Recognition of Golgi phosphoprotein 3 by a helical minibinder

The target, Golgi phosphoprotein 3 from Bacillaceae (possibly a single domain of it): MLTLAEKLLLIALDDQTGKINMNASQSIHYGLAGAILMELTMQRCLDYNEKDKTIHIPQNANCKDELLNDSLLYLKDKYHGKTPKLQRVVQTLGFHINWHKKHIPFIERLIEKGILTKDEQKVLFLFTRNVYPSTQSGREDSIREKLRKAVLSNEDQEMEEQIFSLIGLLKACQIDKQLFSKDEYKLAKEKINRLMKKSPHGKAVSDTMQAMQAAVITSVTTTAVVAASSSASS

The starting binder, 71 residues long: SKLQIKANYLVFLMKDDEADENDFQELERYFNEYAREDGPSMTGADRAVYRELYRQFRELYREFLERKRRQ

The site was mostly helical. On the target it comprised a basic patch (Lys78, Lys82, Lys85, Arg88), the aromatic side chains of Tyr74, Phe95 and Trp99, and a stretch rich in serine and threonine from Thr218 onward. The binder presented its first two helices and the acidic loop between them. All structures and outcomes described here were computed, and none was measured. Each design was made from, and compared with, the best one so far, called the reference.

Design 1. Binding under I5A was predicted to be severely impaired. Ile5, in the binder's first helix, had rested against target Asn98 and Trp99, whereas alanine only grazed Phe95 and Asn98. The binder shifted, making new contacts with target Ser219, Thr222 and Thr223, while its Phe12 left Phe95. The larger hydrophobic side chain was probably needed to reach Trp99 and seat the helix.

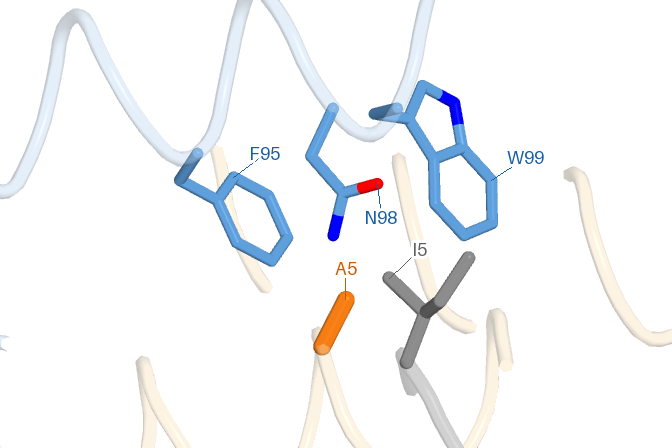
I5A, with the old side chain in gray, the new one in orange, and target Phe95, Asn98 and Trp99 in blue. In every panel, a dashed line is a polar contact in that particular model; the text follows the consensus of the predictions, so the two can differ.

Design 2. D16E+N22R+E26R+Y30F was flagged for a possible large loss of predicted affinity. No reliable binding arrangement emerged. In the reference, binder Asp16 had paired with target Arg88, Asn22 and Glu26 had engaged Lys78, and binder Tyr30 had lain against Trp99. Placing two arginines near Lys78 plausibly turned attraction into repulsion, although no replacement was isolated.

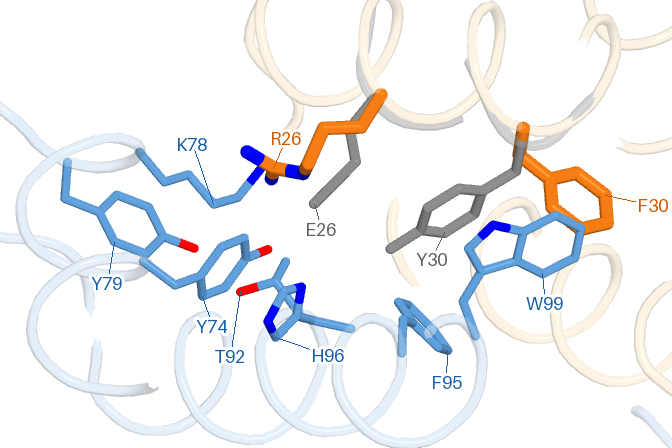
E26R and Y30F, laid onto the reference pose, with target residues including Tyr74, Lys78, Phe95 and Trp99.

Design 3. Y9V was expected to lower affinity sharply. Tyr9, in the binder's first helix, had packed against target Phe95, and with valine the complex could not be modelled with confidence. A short, branched side chain presumably could not replace the reach and broad face of the ring.

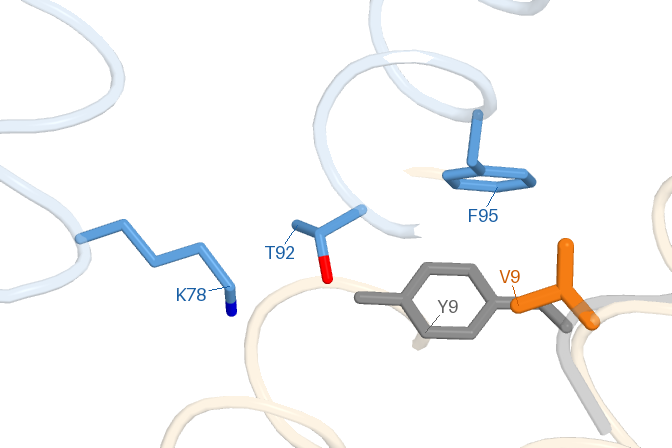
Y9V beside target Lys78, Thr92 and Phe95.

Design 4. Against the reference, the predicted hold of Y9T+E18P+Y30F+A48V was far looser. Again there was no dependable pose. Binder Glu18 had touched target Lys85 and binder Tyr30 had touched Trp99, while Ala48 had no lasting contact. Threonine resembles valine in shape, so losing the Tyr9 ring from Phe95 may have sufficed, though the other replacements could have contributed.

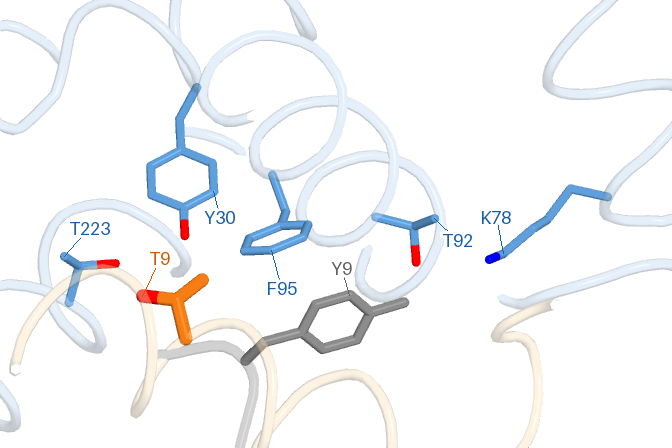
Y9T with the target's Tyr30, Lys78, Thr92, Phe95 and Thr223.

Design 5. Modelled binding under E28Q was greatly improved. Neither glutamate nor glutamine at this position in the second helix made persistent contact with the target. The pose nevertheless shifted: binder Gln4 and Asn8 gained hydrogen bonds to target Thr222, Asn8 met Ser219, and Glu18 drew away from Lys85. The effect of removing the charge was apparently indirect, and the contacts did not reveal its cause. This design became the reference.

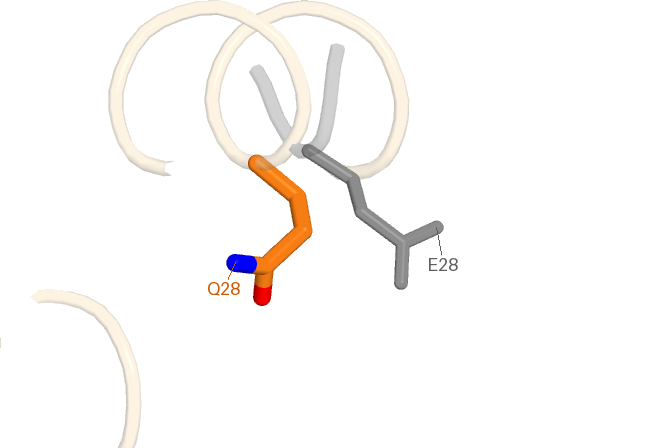
E28Q, with no target residue near enough to be drawn.

Design 6. A7G+F12Y+K15R+E33R raised a flag for a possible steep fall in computed affinity. No credible pose was found. Binder Phe12 had sat among target Arg88, Gln91, Thr92 and Phe95, and Glu33 had hydrogen-bonded to Trp99, while Ala7 and Lys15 had only skimmed the surface. A crowded tyrosine hydroxyl, the loss of the glutamate acceptor or a helix loosened by glycine could each have been responsible.

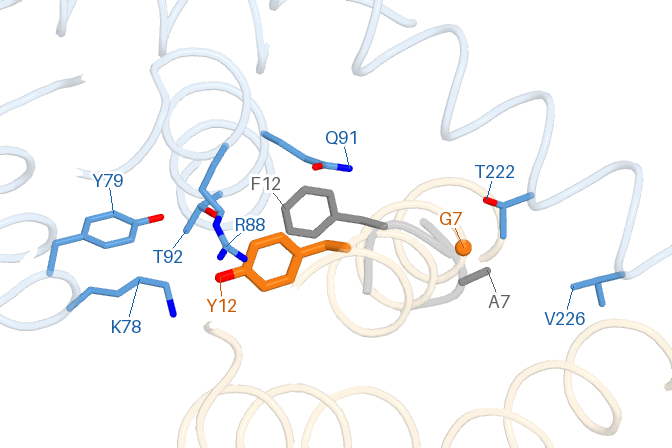
F12Y and A7G with target residues including Arg88, Gln91, Thr92, Thr222 and Val226.

Design 7. K6L+N8T+Q25D+V49A was expected to raise affinity. Binder Leu6 lay against target Trp99 as lysine had, offering the indole an uncharged, hydrophobic partner. Thr8 gave up the asparagine's contact with target Thr222, including the hydrogen bond, but kept Phe95 and Ser219 and added Thr218. Position 25 stayed out of contact, position 49 remained marginal, and binder Glu26 gained packing against target Lys78. The gain could not be assigned to any one replacement, and all four were carried forward in the new reference.

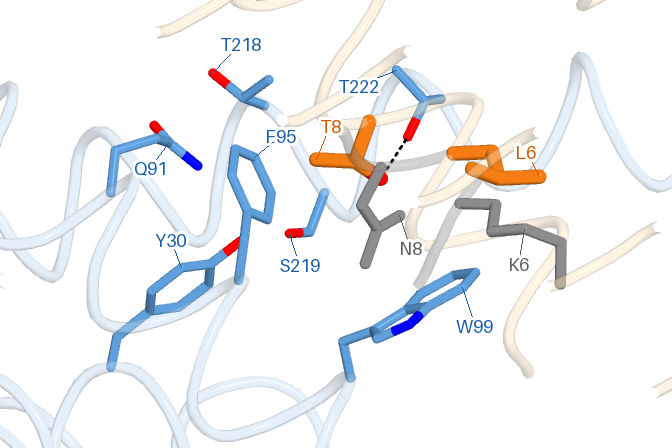
N8T and K6L with target residues including Phe95, Trp99, Thr218, Ser219 and Thr222.

Design 8. Compared with the reference, the modelled grip of M14E was neither firmer nor looser. Neither side chain at this first-helix position engaged the target steadily, which probably explains why a new charge was tolerated. Binder Gln4 picked up packing against target Thr223 without evident benefit, and the reference was kept.

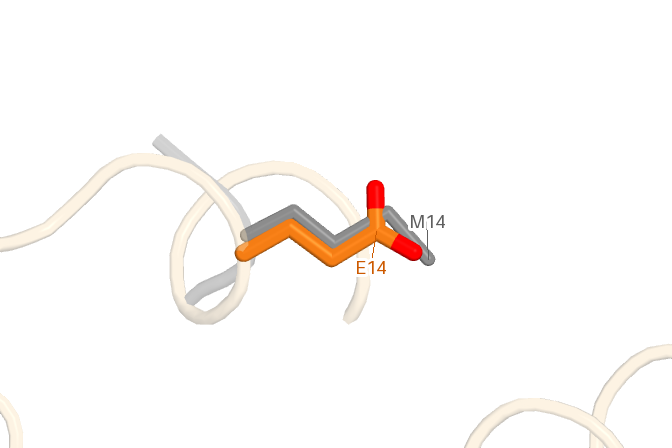
M14E, with no target residue close enough to appear.

Design 9. Predicted binding under F12A+E18Q+Y30Q+A45L was heavily impaired. Binder Ala12 still touched target Gln91 and Phe95 but no longer reached Arg88. Gln30 stayed against target Trp99, Gln18 only brushed Arg88, and Leu45 found Ser234. Removing two aromatic rings probably thinned the interface even where contact persisted, but their separate costs were unresolved.

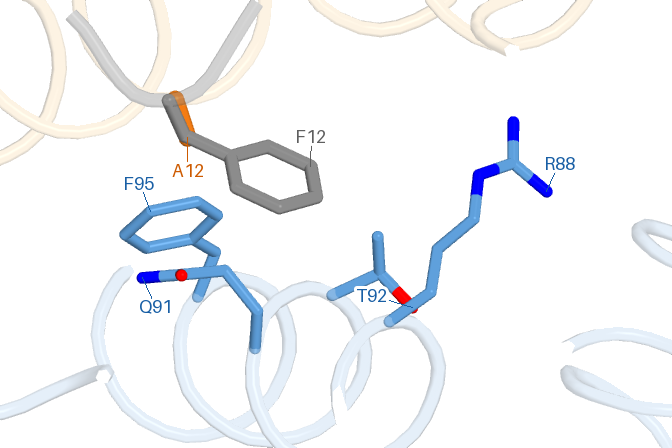
F12A facing target Arg88, Gln91, Thr92 and Phe95.

Design 10. The prediction flagged F12R for a possible major loss of affinity. The arginine kept contact with target Phe95 and formed a hydrogen bond to Thr92, but it lost the packing on Gln91 and brought a positive charge close to Arg88. Binder Val11 also parted from target Thr218. Repulsion and the missing ring likely outweighed the new bond, since a neutral phenyl group can lie along an arginine without that electrostatic penalty.

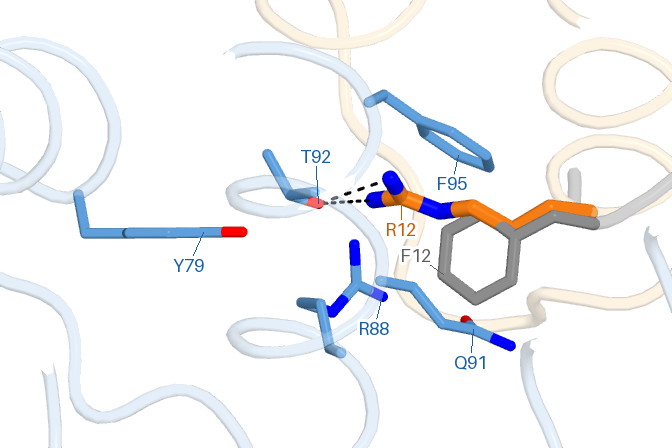
F12R among target Tyr79, Arg88, Gln91, Thr92 and Phe95.

Design 11. T8P+D16S+L60A+E63Q was expected to reduce affinity greatly. Binder Pro8 lost contact with target Phe95, as did Phe12, and Ser16 gave up the aspartate's salt bridge to Arg88. Binder Asn22 also lost its hydrogen bond to the backbone of target Lys78. Positions 60 and 63, in the third helix, remained out of contact. Proline within a helix and the loss of an ion pair were both plausible causes.

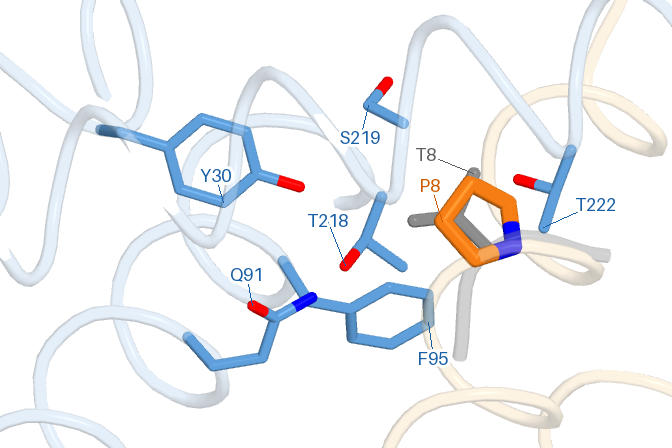
T8P with target residues including Phe95, Thr218, Ser219 and Thr222.

Design 12. Set beside the reference, T8A+V11A+K15Q+Q56R had about the same predicted hold. Binder Ala8 retained target Phe95 and Ser219, while Ala11 only grazed Thr218 and Thr222, against which valine had packed. Position 15 stayed peripheral and position 56 made no steady contact. Close packing on these threonines therefore seemed dispensable, unless the replacements offset one another. The reference stood.

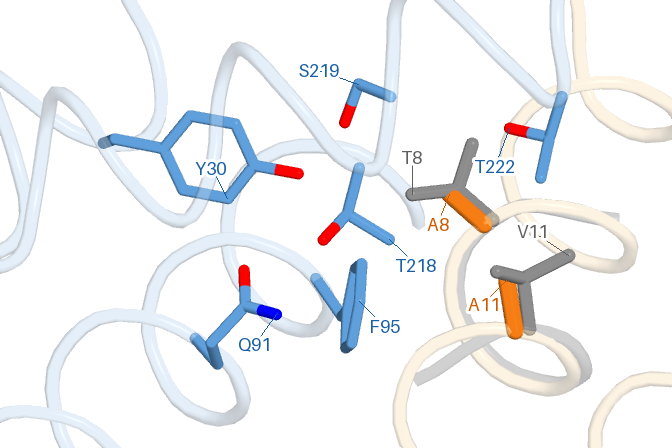
T8A and V11A with target residues including Phe95, Thr218, Ser219 and Thr222.

Design 13. Computed binding under Y30F was preserved. Phenylalanine in the binder's second helix lay against target Trp99 just as tyrosine had, suggesting that the hydroxyl added little. This replacement was thus unlikely to explain designs 2 and 4 by itself. Binder Glu26 lost its packing on target Lys78, as it had in design 12, at no apparent cost. The replacement was not adopted.

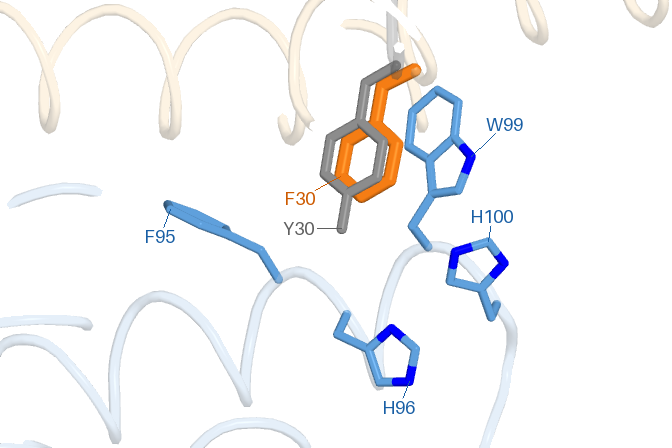
Y30F beside target Phe95, His96, Trp99 and His100.

Design 14. D16Y+D20R+E26Y+Y30H was flagged for a possible large drop in modelled affinity. The binder's salt bridges from Asp16 to target Arg88, Asp20 to Lys82 and Glu26 to Lys78 all disappeared, and Arg20 came close to the like-charged Arg88. Binder Tyr26 and His30 reached target Phe95, but Thr8 and Phe12 lost it. The added packing apparently could not make up for the lost charge complementarity, though the replacements were not separated.

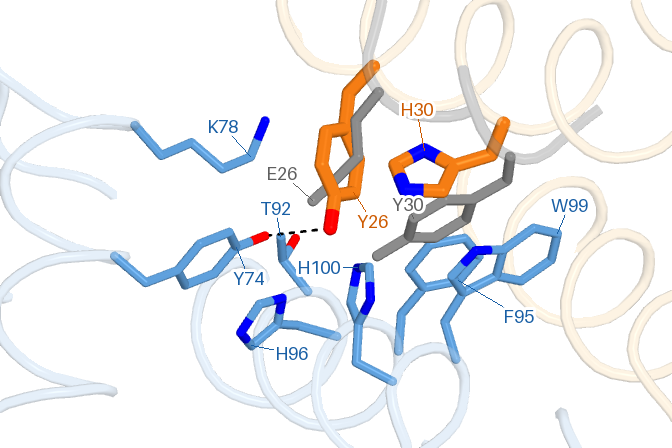
E26Y and Y30H with target residues including Tyr74, Lys78, Phe95 and Trp99.

Design 15. I5F+A19N+E26S+A48I was expected to weaken affinity substantially. Binder Phe5 added target Phe95 to the isoleucine's contacts, yet Leu6 and Tyr34 came away from Trp99, perhaps displaced by the larger ring. Ser26 hydrogen-bonded to target Lys78 but gave up the salt bridge and the contact with Tyr74. Asn19 gained a hydrogen bond to target Arg88, and position 48 remained marginal. The changes at positions 5 and 26 were the likeliest causes, although neither was tested alone.

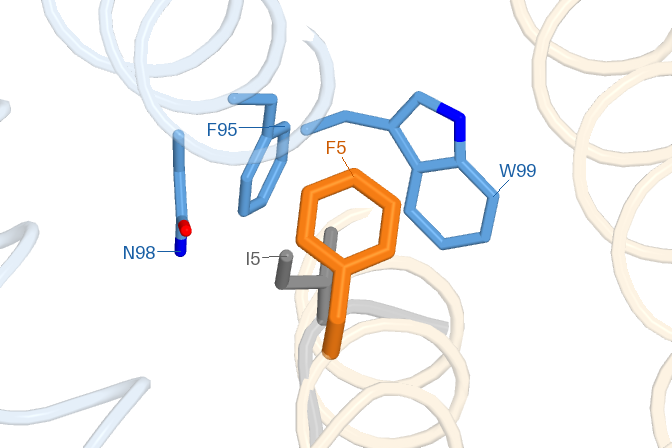
I5F against target Phe95, Asn98 and Trp99.

Design 16. Relative to the reference, the predicted hold of Y30D was looser. Binder Asp30 still touched target Trp99 and even formed a hydrogen bond with it. Since phenylalanine had been tolerated here, the position probably favored a broad nonpolar face over a small charged group that is costly to remove from water.

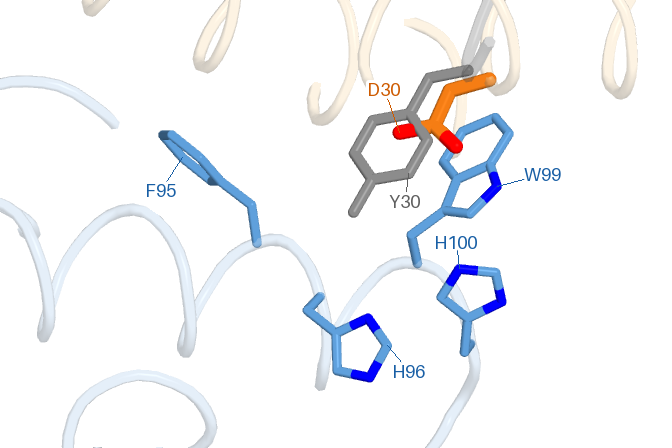
Y30D beside target Phe95, His96, Trp99 and His100.

The best design overall was design 7, which carried K6L+N8T+Q25D+E28Q+V49A. Its interface was modelled with confidence, and it was predicted to bind far better than the starting binder.

Its sequence: SKLQILATYLVFLMKDDEADENDFDELQRYFNEYAREDGPSMTGADRAAYRELYRQFRELYREFLERKRRQ

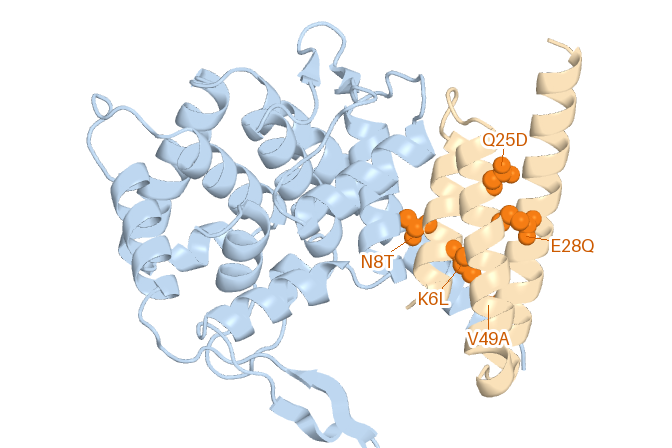
The whole final complex, with the target in pale blue, the binder in pale orange and the side chains that differ from the start as orange spheres.

The predictions favored a binder that covered target Phe95 and Trp99 with hydrophobic side chains. Single replacements supported isoleucine at binder position 5, tyrosine at 9, phenylalanine at 12, and either aromatic residue at 30. Leu6 and Tyr34 added to the cover of Trp99, and position 8 accommodated threonine or alanine. Glutamine was strongly preferred to glutamate at position 28, despite lying outside the interface.

The predictions also favored acidic side chains at binder positions 16, 20 and 26, which with Asp23 matched target Lys78, Lys82 and Arg88, though this evidence came only from combined replacements. They argued against shrinking positions 5 or 9, putting positive charge near the basic patch, trading an aromatic ring for a hydrogen bond and, less certainly, introducing proline or glycine into the first helix.